Q: The target is a deazaflavin-dependent oxidoreductase of the nitroreductase family, from Chloroflexota: MSRIPESVQFHLETDMVIDITTTGRRTGLPRRIEIWAHYMRGKIFIASRPGKRSWHSNMISNKNFMIHFKGTLPTNLPAIARPVFDKSEREEIFGIIRQETSFEERKNMVVNEWVEMGCLVEATLK

The starting binder is a nanobody, numbered sequentially along its chain: QVQLVESGGGLVQAGGSLRLSCAASGSLFGIGYIGWYRQAPGKERELVAAIAARSGYTYYADSVKGRFTISRDNAKNTVYLQMNSLKPEDTAVYYCAAEHRTSFDLYWGQGTQVTVSS

The two are predicted to dock like this:
Amino acid sequence: MSRIPESVQFHLETDMVIDITTTGRRTGLPRRIEIWAHYMRGKIFIASRPGKRSWHSNMISNKNFMIHFKGTLPTNLPAIARPVFDKSEREEIFGIIRQETSFEERKNMVVNEWVEMGCLVEATLK
Amino acid sequence: QVQLVESGGGLVQAGGSLRLSCAASGSLFGIGYIGWYRQAPGKERELVAAIAARSGYTYYADSVKGRFTISRDNAKNTVYLQMNSLKPEDTAVYYCAAEHRTSFDLYWGQGTQVTVSS
């Protein structure tokens, strides 16, 4: 039974700024970016506004990636991506994000647009 | 910009207790955690305890677990460090700090001296 390590629990907030390192779909090279994430309902979600995103394509091609928790007590952990495609599940998760986030841009999310065209991944720490 | 003012330091005998206060003023929007660091003469500043601003999750350094407790009074925007069973090794200047959750900038108080006599 896998659980989030204690050293990571300090970083887990409804709204987080993390880095992720994915494997480039075409190049196979590591690609590190900064991204917003959310800890909600005991799960880590990574989401982006409508549009195609390289990080999402990379995770579809290779579900293994690294999460980089930054700031005080920085921690780097391997993770497994589960891209979320089911419409009903996307409606639930984007709805929860808009309801609970304090990030202004996401408080103003038009949920239907994000459900149709947004990127959404659940991350599981290994 | 957040401003932090520490109080509650002083001289205490070993085995005694002190309670440090960190009053925060200004905007706490965007602060990820508030915590306590300490610095003894000739040593590097070390994180002692921290509390996550929204979740309330706490962190303690191993050297203080079971003896120190961090807590927050939201009505007063004040974070406390209750220090029990104090040892001479706890002697240091104690600093309150707040970390911005997106820039990771640290905002520091001026510090308060804690001296534990044997």

Where do they meet?

A: The nanobody's Tyr33, Tyr57 and Tyr59 gather around the target's helical Phe10, while CDR3 lies against target Val17 and the loop from Lys70 to Thr72. Acidic target residues, including Glu13 and Asp15, line the site. All structures and outcomes here are a model's predictions, plausible but untested by experiment.

Q: What does the nanobody substitution p.Ser55Arg do? This CDR2 serine hydrogen-bonds to target Glu13.

A: It is predicted to boost binding and becomes the current lead. Arginine reaches target Leu12, Glu13 and Tyr39, hydrogen-bonding to the Leu12 backbone, while binder Arg101 gains a salt bridge to Asp15. A long, positive side chain plausibly suits this acidic surface.

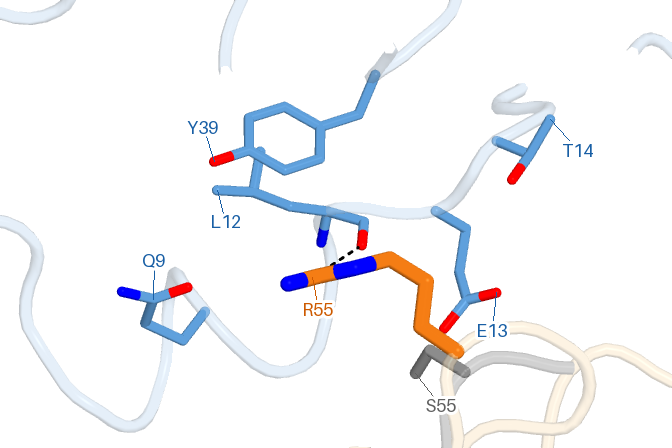
Close-up of p.Ser55Arg near Leu12, Glu13 and Tyr39, with the old side chain gray, the new one orange and target residues blue. Each close-up shows one of several predicted models, with close polar atoms joined by dashes; the text counts only contacts that most of the models share.

Q: And p.Arg55Leu, replacing the arginine that touches those three target residues?

A: That is expected to hurt, so arginine stays. Leucine still rests against Glu13 and Tyr39, but lacks the charge and backbone hydrogen bond, which may explain the drop.

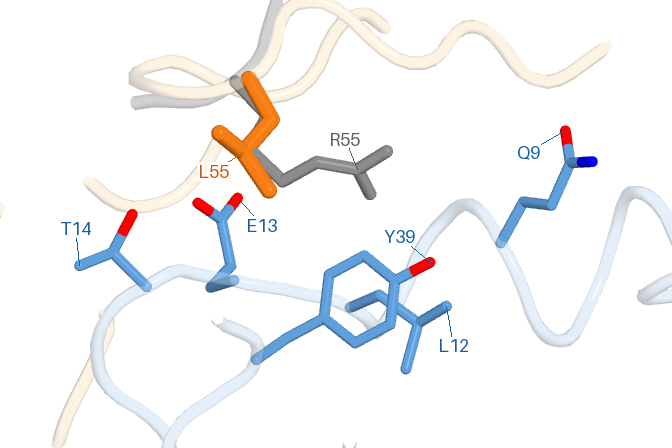
Position 55 with p.Arg55Leu, beside target Leu12, Glu13 and Tyr39.

Q: Ile51, also in CDR2, only grazes target Phe10. What about p.Ile51Pro?

A: Predicted binding falls sharply, and the substitution is dropped. No reliable pose emerges. Proline restricts the backbone and cannot donate a hydrogen bond, so it may distort the support for CDR2.

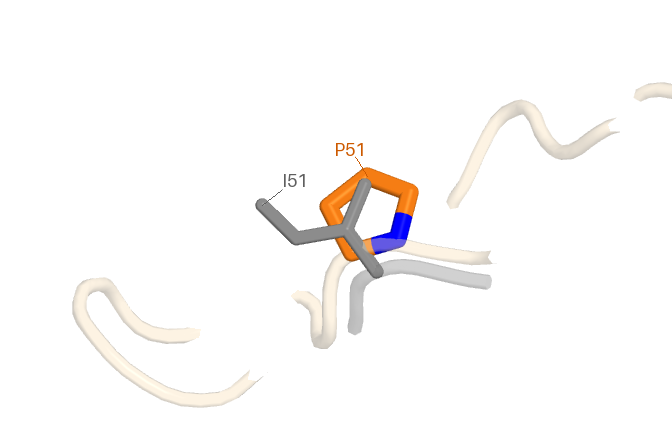
The p.Ile51Pro substitution, with no target residue near enough to draw.

Q: In CDR3, Arg101 pairs with target Asp15 and touches target Ser102 and Phe103. How does p.Arg101Ile fare?

A: Binding is expected to stay about level, and the current lead stands. Isoleucine merely brushes target Val17, while binder Tyr37 gains a hydrogen bond to Thr72. The arginine's contacts seem dispensable at this stage.

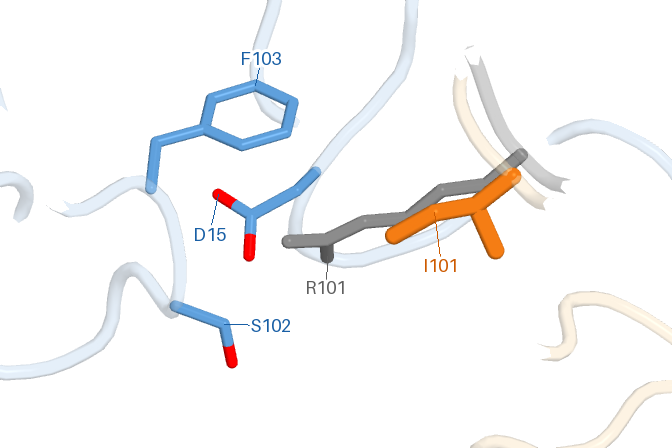
View of p.Arg101Ile with target Asp15, Ser102 and Phe103.

Q: CDR3's Phe104 sits against target Val17, Lys70 and Gly71. What happens with p.Phe104Trp?

A: It is predicted to diminish binding and is set aside. Tryptophan keeps Lys70 and Gly71 but loses Val17, perhaps because the larger ring fits less well.

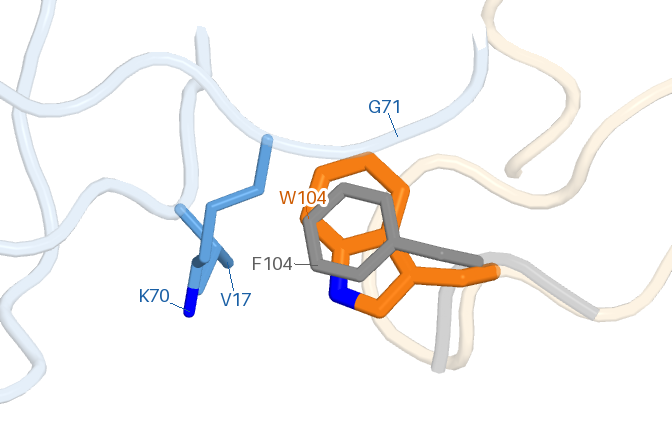
Close-up of p.Phe104Trp beside target Val17, Lys70 and Gly71.

Q: Back at Arg55, which contacts target Leu12, Glu13 and Tyr39, what does p.Arg55Thr do?

A: The model expects it to hurt, so arginine remains. Threonine makes only a glancing contact with Leu12, probably for lack of reach. A new salt bridge from binder Arg54 to Glu13 apparently does not compensate.

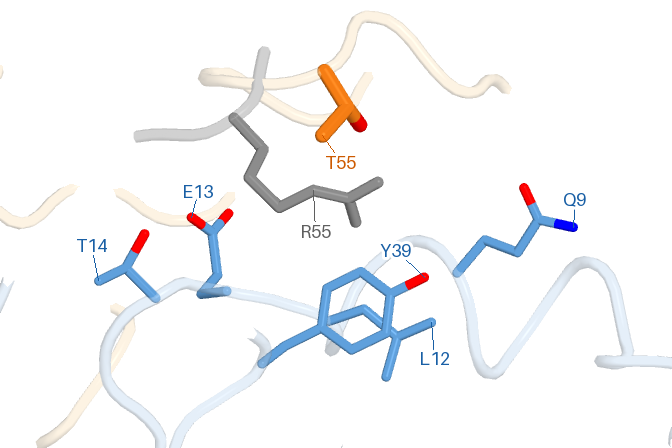
Position 55 with p.Arg55Thr, near target Leu12, Glu13 and Tyr39.

Q: What about p.Phe104Met, replacing the ring that lies on target Val17, Lys70 and Gly71?

A: A large loss of binding is predicted, and it is not kept. Methionine retains the same two contacts as tryptophan, so contacts alone don't explain the steeper fall. A flat, rigid ring may matter here.

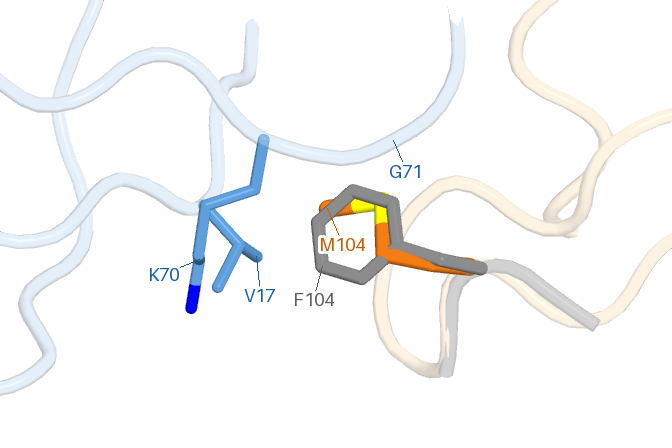
View of p.Phe104Met with target Val17, Lys70 and Gly71.

Q: And p.Phe104His, at that same patch?

A: This is expected to help, and it becomes the current lead. Histidine touches target Met16, Lys70 and Gly71. Binder Tyr33 and Ala52 gain contact with Thr14, although Arg101 loses its salt bridge to Asp15. A compact, polar ring may suit this partly charged patch, but the surrounding shifts blur the cause.

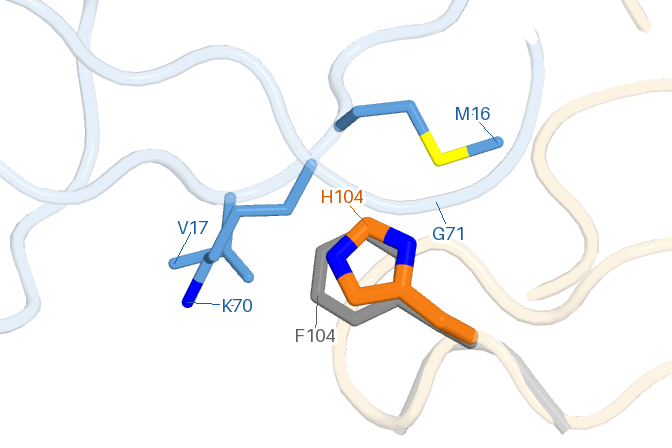
Close-up of p.Phe104His among target Met16, Val17, Lys70 and Gly71.

Q: Glu99 in CDR3 touches target Met16 and hydrogen-bonds to Thr72. What comes of p.Glu99Phe?

A: The prediction is a boost in binding, making this the current lead. Phenylalanine gives up those hydrogen bonds and lies against target Asp15. Binder Arg54 trades its salt bridge with Asp15 for one with Glu100, and Arg101 hydrogen-bonds to the backbones of Met16 and Glu100. Removing a negative charge near an acidic surface may let the loops settle better.

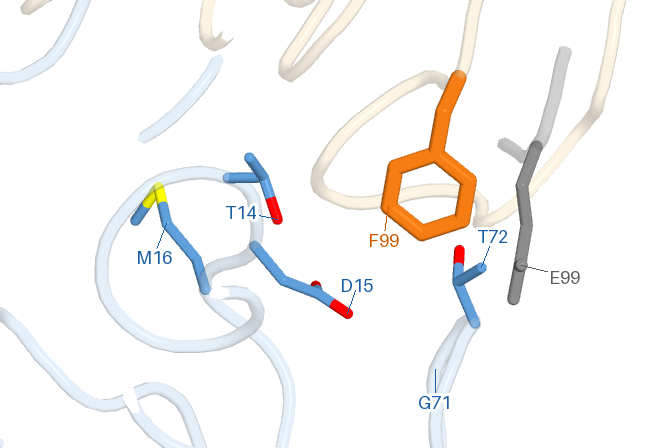
The p.Glu99Phe substitution with target Asp15, Met16 and Thr72.

Q: CDR3's Thr102 now rests on target Met16 and Trp36. What does p.Thr102Ala do?

A: It is expected to hurt, so threonine stays. Alanine only skims Met16, Val17 and Trp36, and is probably too small to fill this hydrophobic spot.

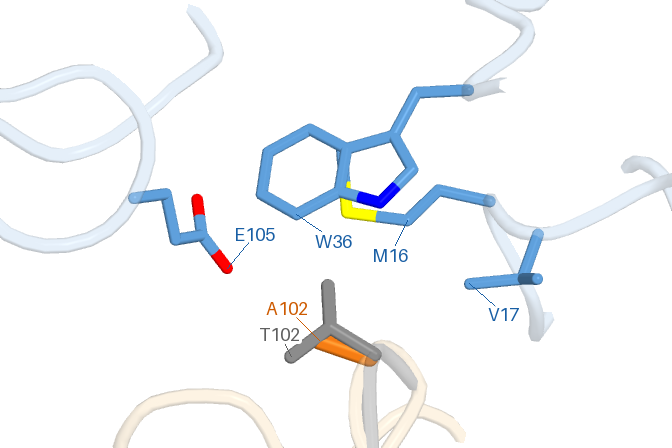
View of p.Thr102Ala beside target Met16, Val17 and Trp36.

Q: In the current lead, His104 hydrogen-bonds to target Asp15 and touches Val17 and Lys70. How about p.His104Asn?

A: That step is predicted to diminish binding greatly and is discarded. Asparagine loses the Asp15 bond and sits loosely by Val17, Lys70 and Gly71. Polarity without a ring seems insufficient.

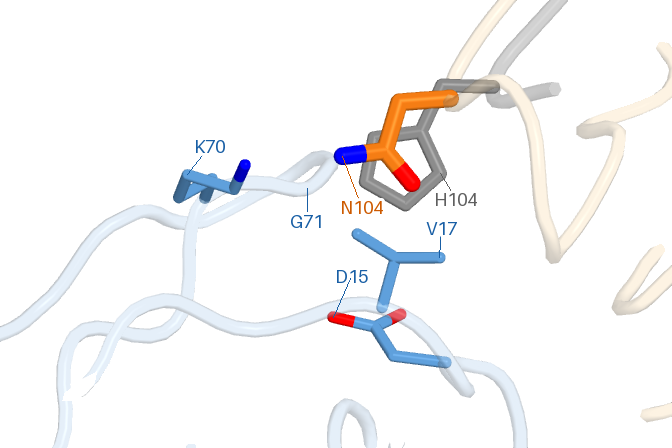
Close-up of p.His104Asn near target Asp15, Val17, Lys70 and Gly71.

Q: Tyr57 in CDR2 covers target Gln9, Phe10 and Glu13. What is the effect of p.Tyr57Asp?

A: Predicted binding hardly moves, and the current lead is unchanged. Aspartate loses that packing and puts a negative charge near Glu13. New contacts elsewhere, including binder Phe29 with target Thr101, might offset this, but the contacts offer no clear explanation.

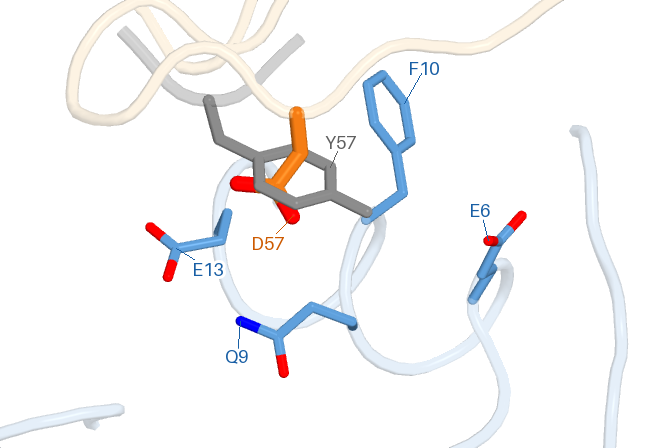
The p.Tyr57Asp substitution with target Gln9, Phe10 and Glu13.

Q: Arg55 now forms a salt bridge with target Glu13 and a hydrogen bond to the Tyr39 backbone. What about p.Arg55Ser?

A: It is expected to make little difference, and arginine is retained. Serine hydrogen-bonds to Glu13, while binder Arg54 loses its bridge to Glu100. Arginine's earlier advantage over serine apparently depends on the rest of the design.

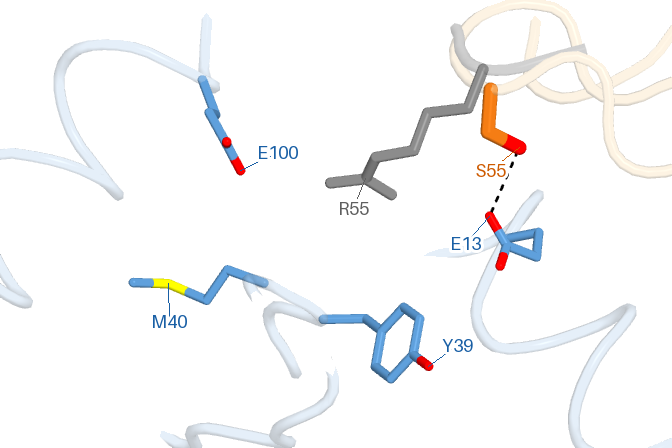
Position 55 with p.Arg55Ser, near target Glu13, Tyr39 and Glu100.

Q: In CDR1, Tyr33 lies against target Phe10, Thr14 and Thr72, hydrogen-bonding to the last. How does p.Tyr33His fare?

A: Weaker binding is predicted, so tyrosine stays. Histidine keeps Phe10 and Thr14 but loses Thr72, probably because it cannot reach as far as the tyrosine hydroxyl.

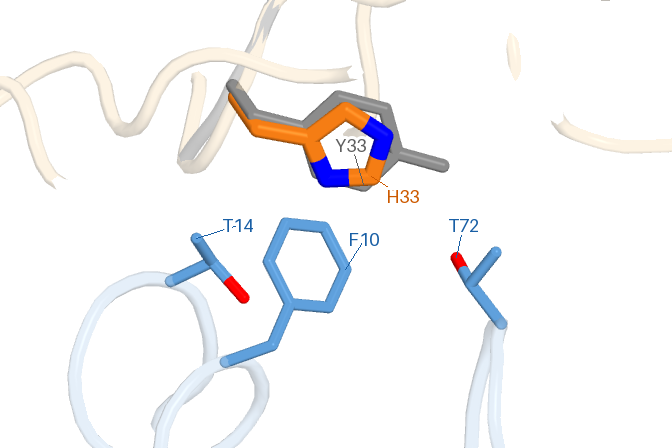
View of p.Tyr33His with target Phe10, Thr14 and Thr72.

Q: What about p.Arg54Thr, at the CDR2 arginine paired with target Glu100?

A: It is expected to hurt badly and is not adopted. Threonine just grazes Glu13, and the binder's Ala52 and Arg101 lose packing against Glu13 and Asp15, respectively. The previous loss of the Glu100 bridge, with p.Arg55Ser, came with little predicted cost, so arginine's overall charge and reach may matter more than that one pairing.

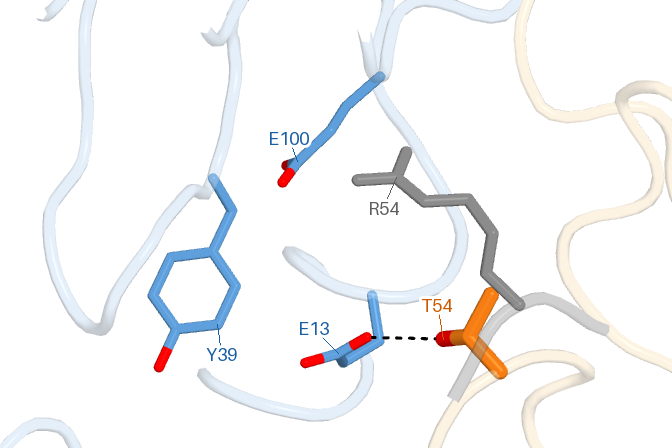
Close-up of p.Arg54Thr beside target Glu13, Tyr39 and Glu100.

Q: And p.His104Phe, replacing the histidine that bonds to target Asp15 and touches Val17 and Lys70?

A: The model predicts diminished binding, so histidine remains. Phenylalanine contacts Val17, Lys70 and Gly71 but cannot hydrogen-bond to Asp15, and binder Arg101 loses some contact with Met16 and Glu100. This again suggests a preference for a polar ring.

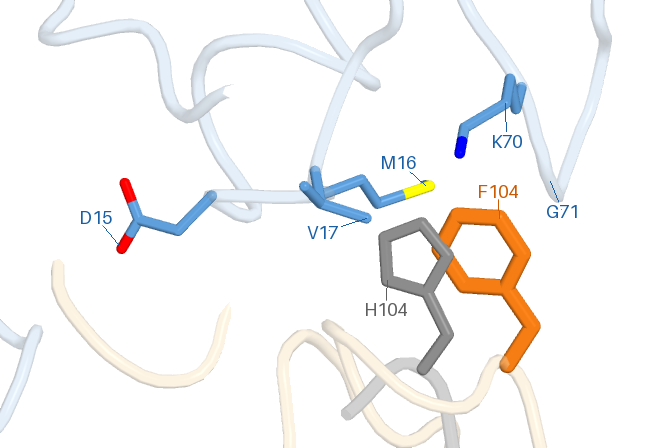
The p.His104Phe substitution with target Asp15, Val17, Lys70 and Gly71.

Q: Which design is best overall?

A: The one carrying p.Ser55Arg, p.Phe104His and p.Glu99Phe. It has a confidently modelled interface and is predicted to bind far better than the starting nanobody.

Its sequence is: QVQLVESGGGLVQAGGSLRLSCAASGSLFGIGYIGWYRQAPGKERELVAAIAARRGYTYYADSVKGRFTISRDNAKNTVYLQMNSLKPEDTAVYYCAAFHRTSHDLYWGQGTQVTVSS

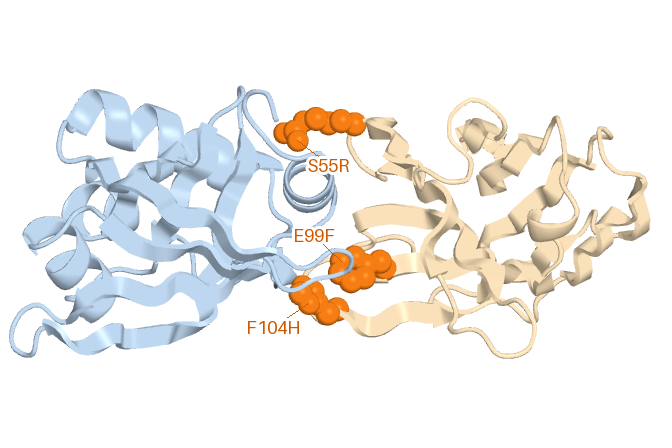
The whole final complex, with the target pale blue, the binder pale orange and side chains that differ from the start as orange spheres.

Q: What does this target want from a binder?

A: The predictions favor positive and polar groups facing its acidic surface, supported by close packing. On the nanobody, that means arginine at 54 near target Glu100 and a compact polar ring, histidine, at 104 near Asp15. They also favor tyrosine at 33, spanning target Phe10 and Thr72, threonine's bulk at 102 against Met16 and Trp36, and phenylalanine over glutamate at 99. Position 55 does best with arginine, though serine matches it in the final setting. Positions 57 and 101 each tolerate the one replacement tried.

The predictions argue against proline at 51, leucine or threonine at 55, shorter side chains at 33, 54 and 102, and an oversized ring or, especially, no ring at 104.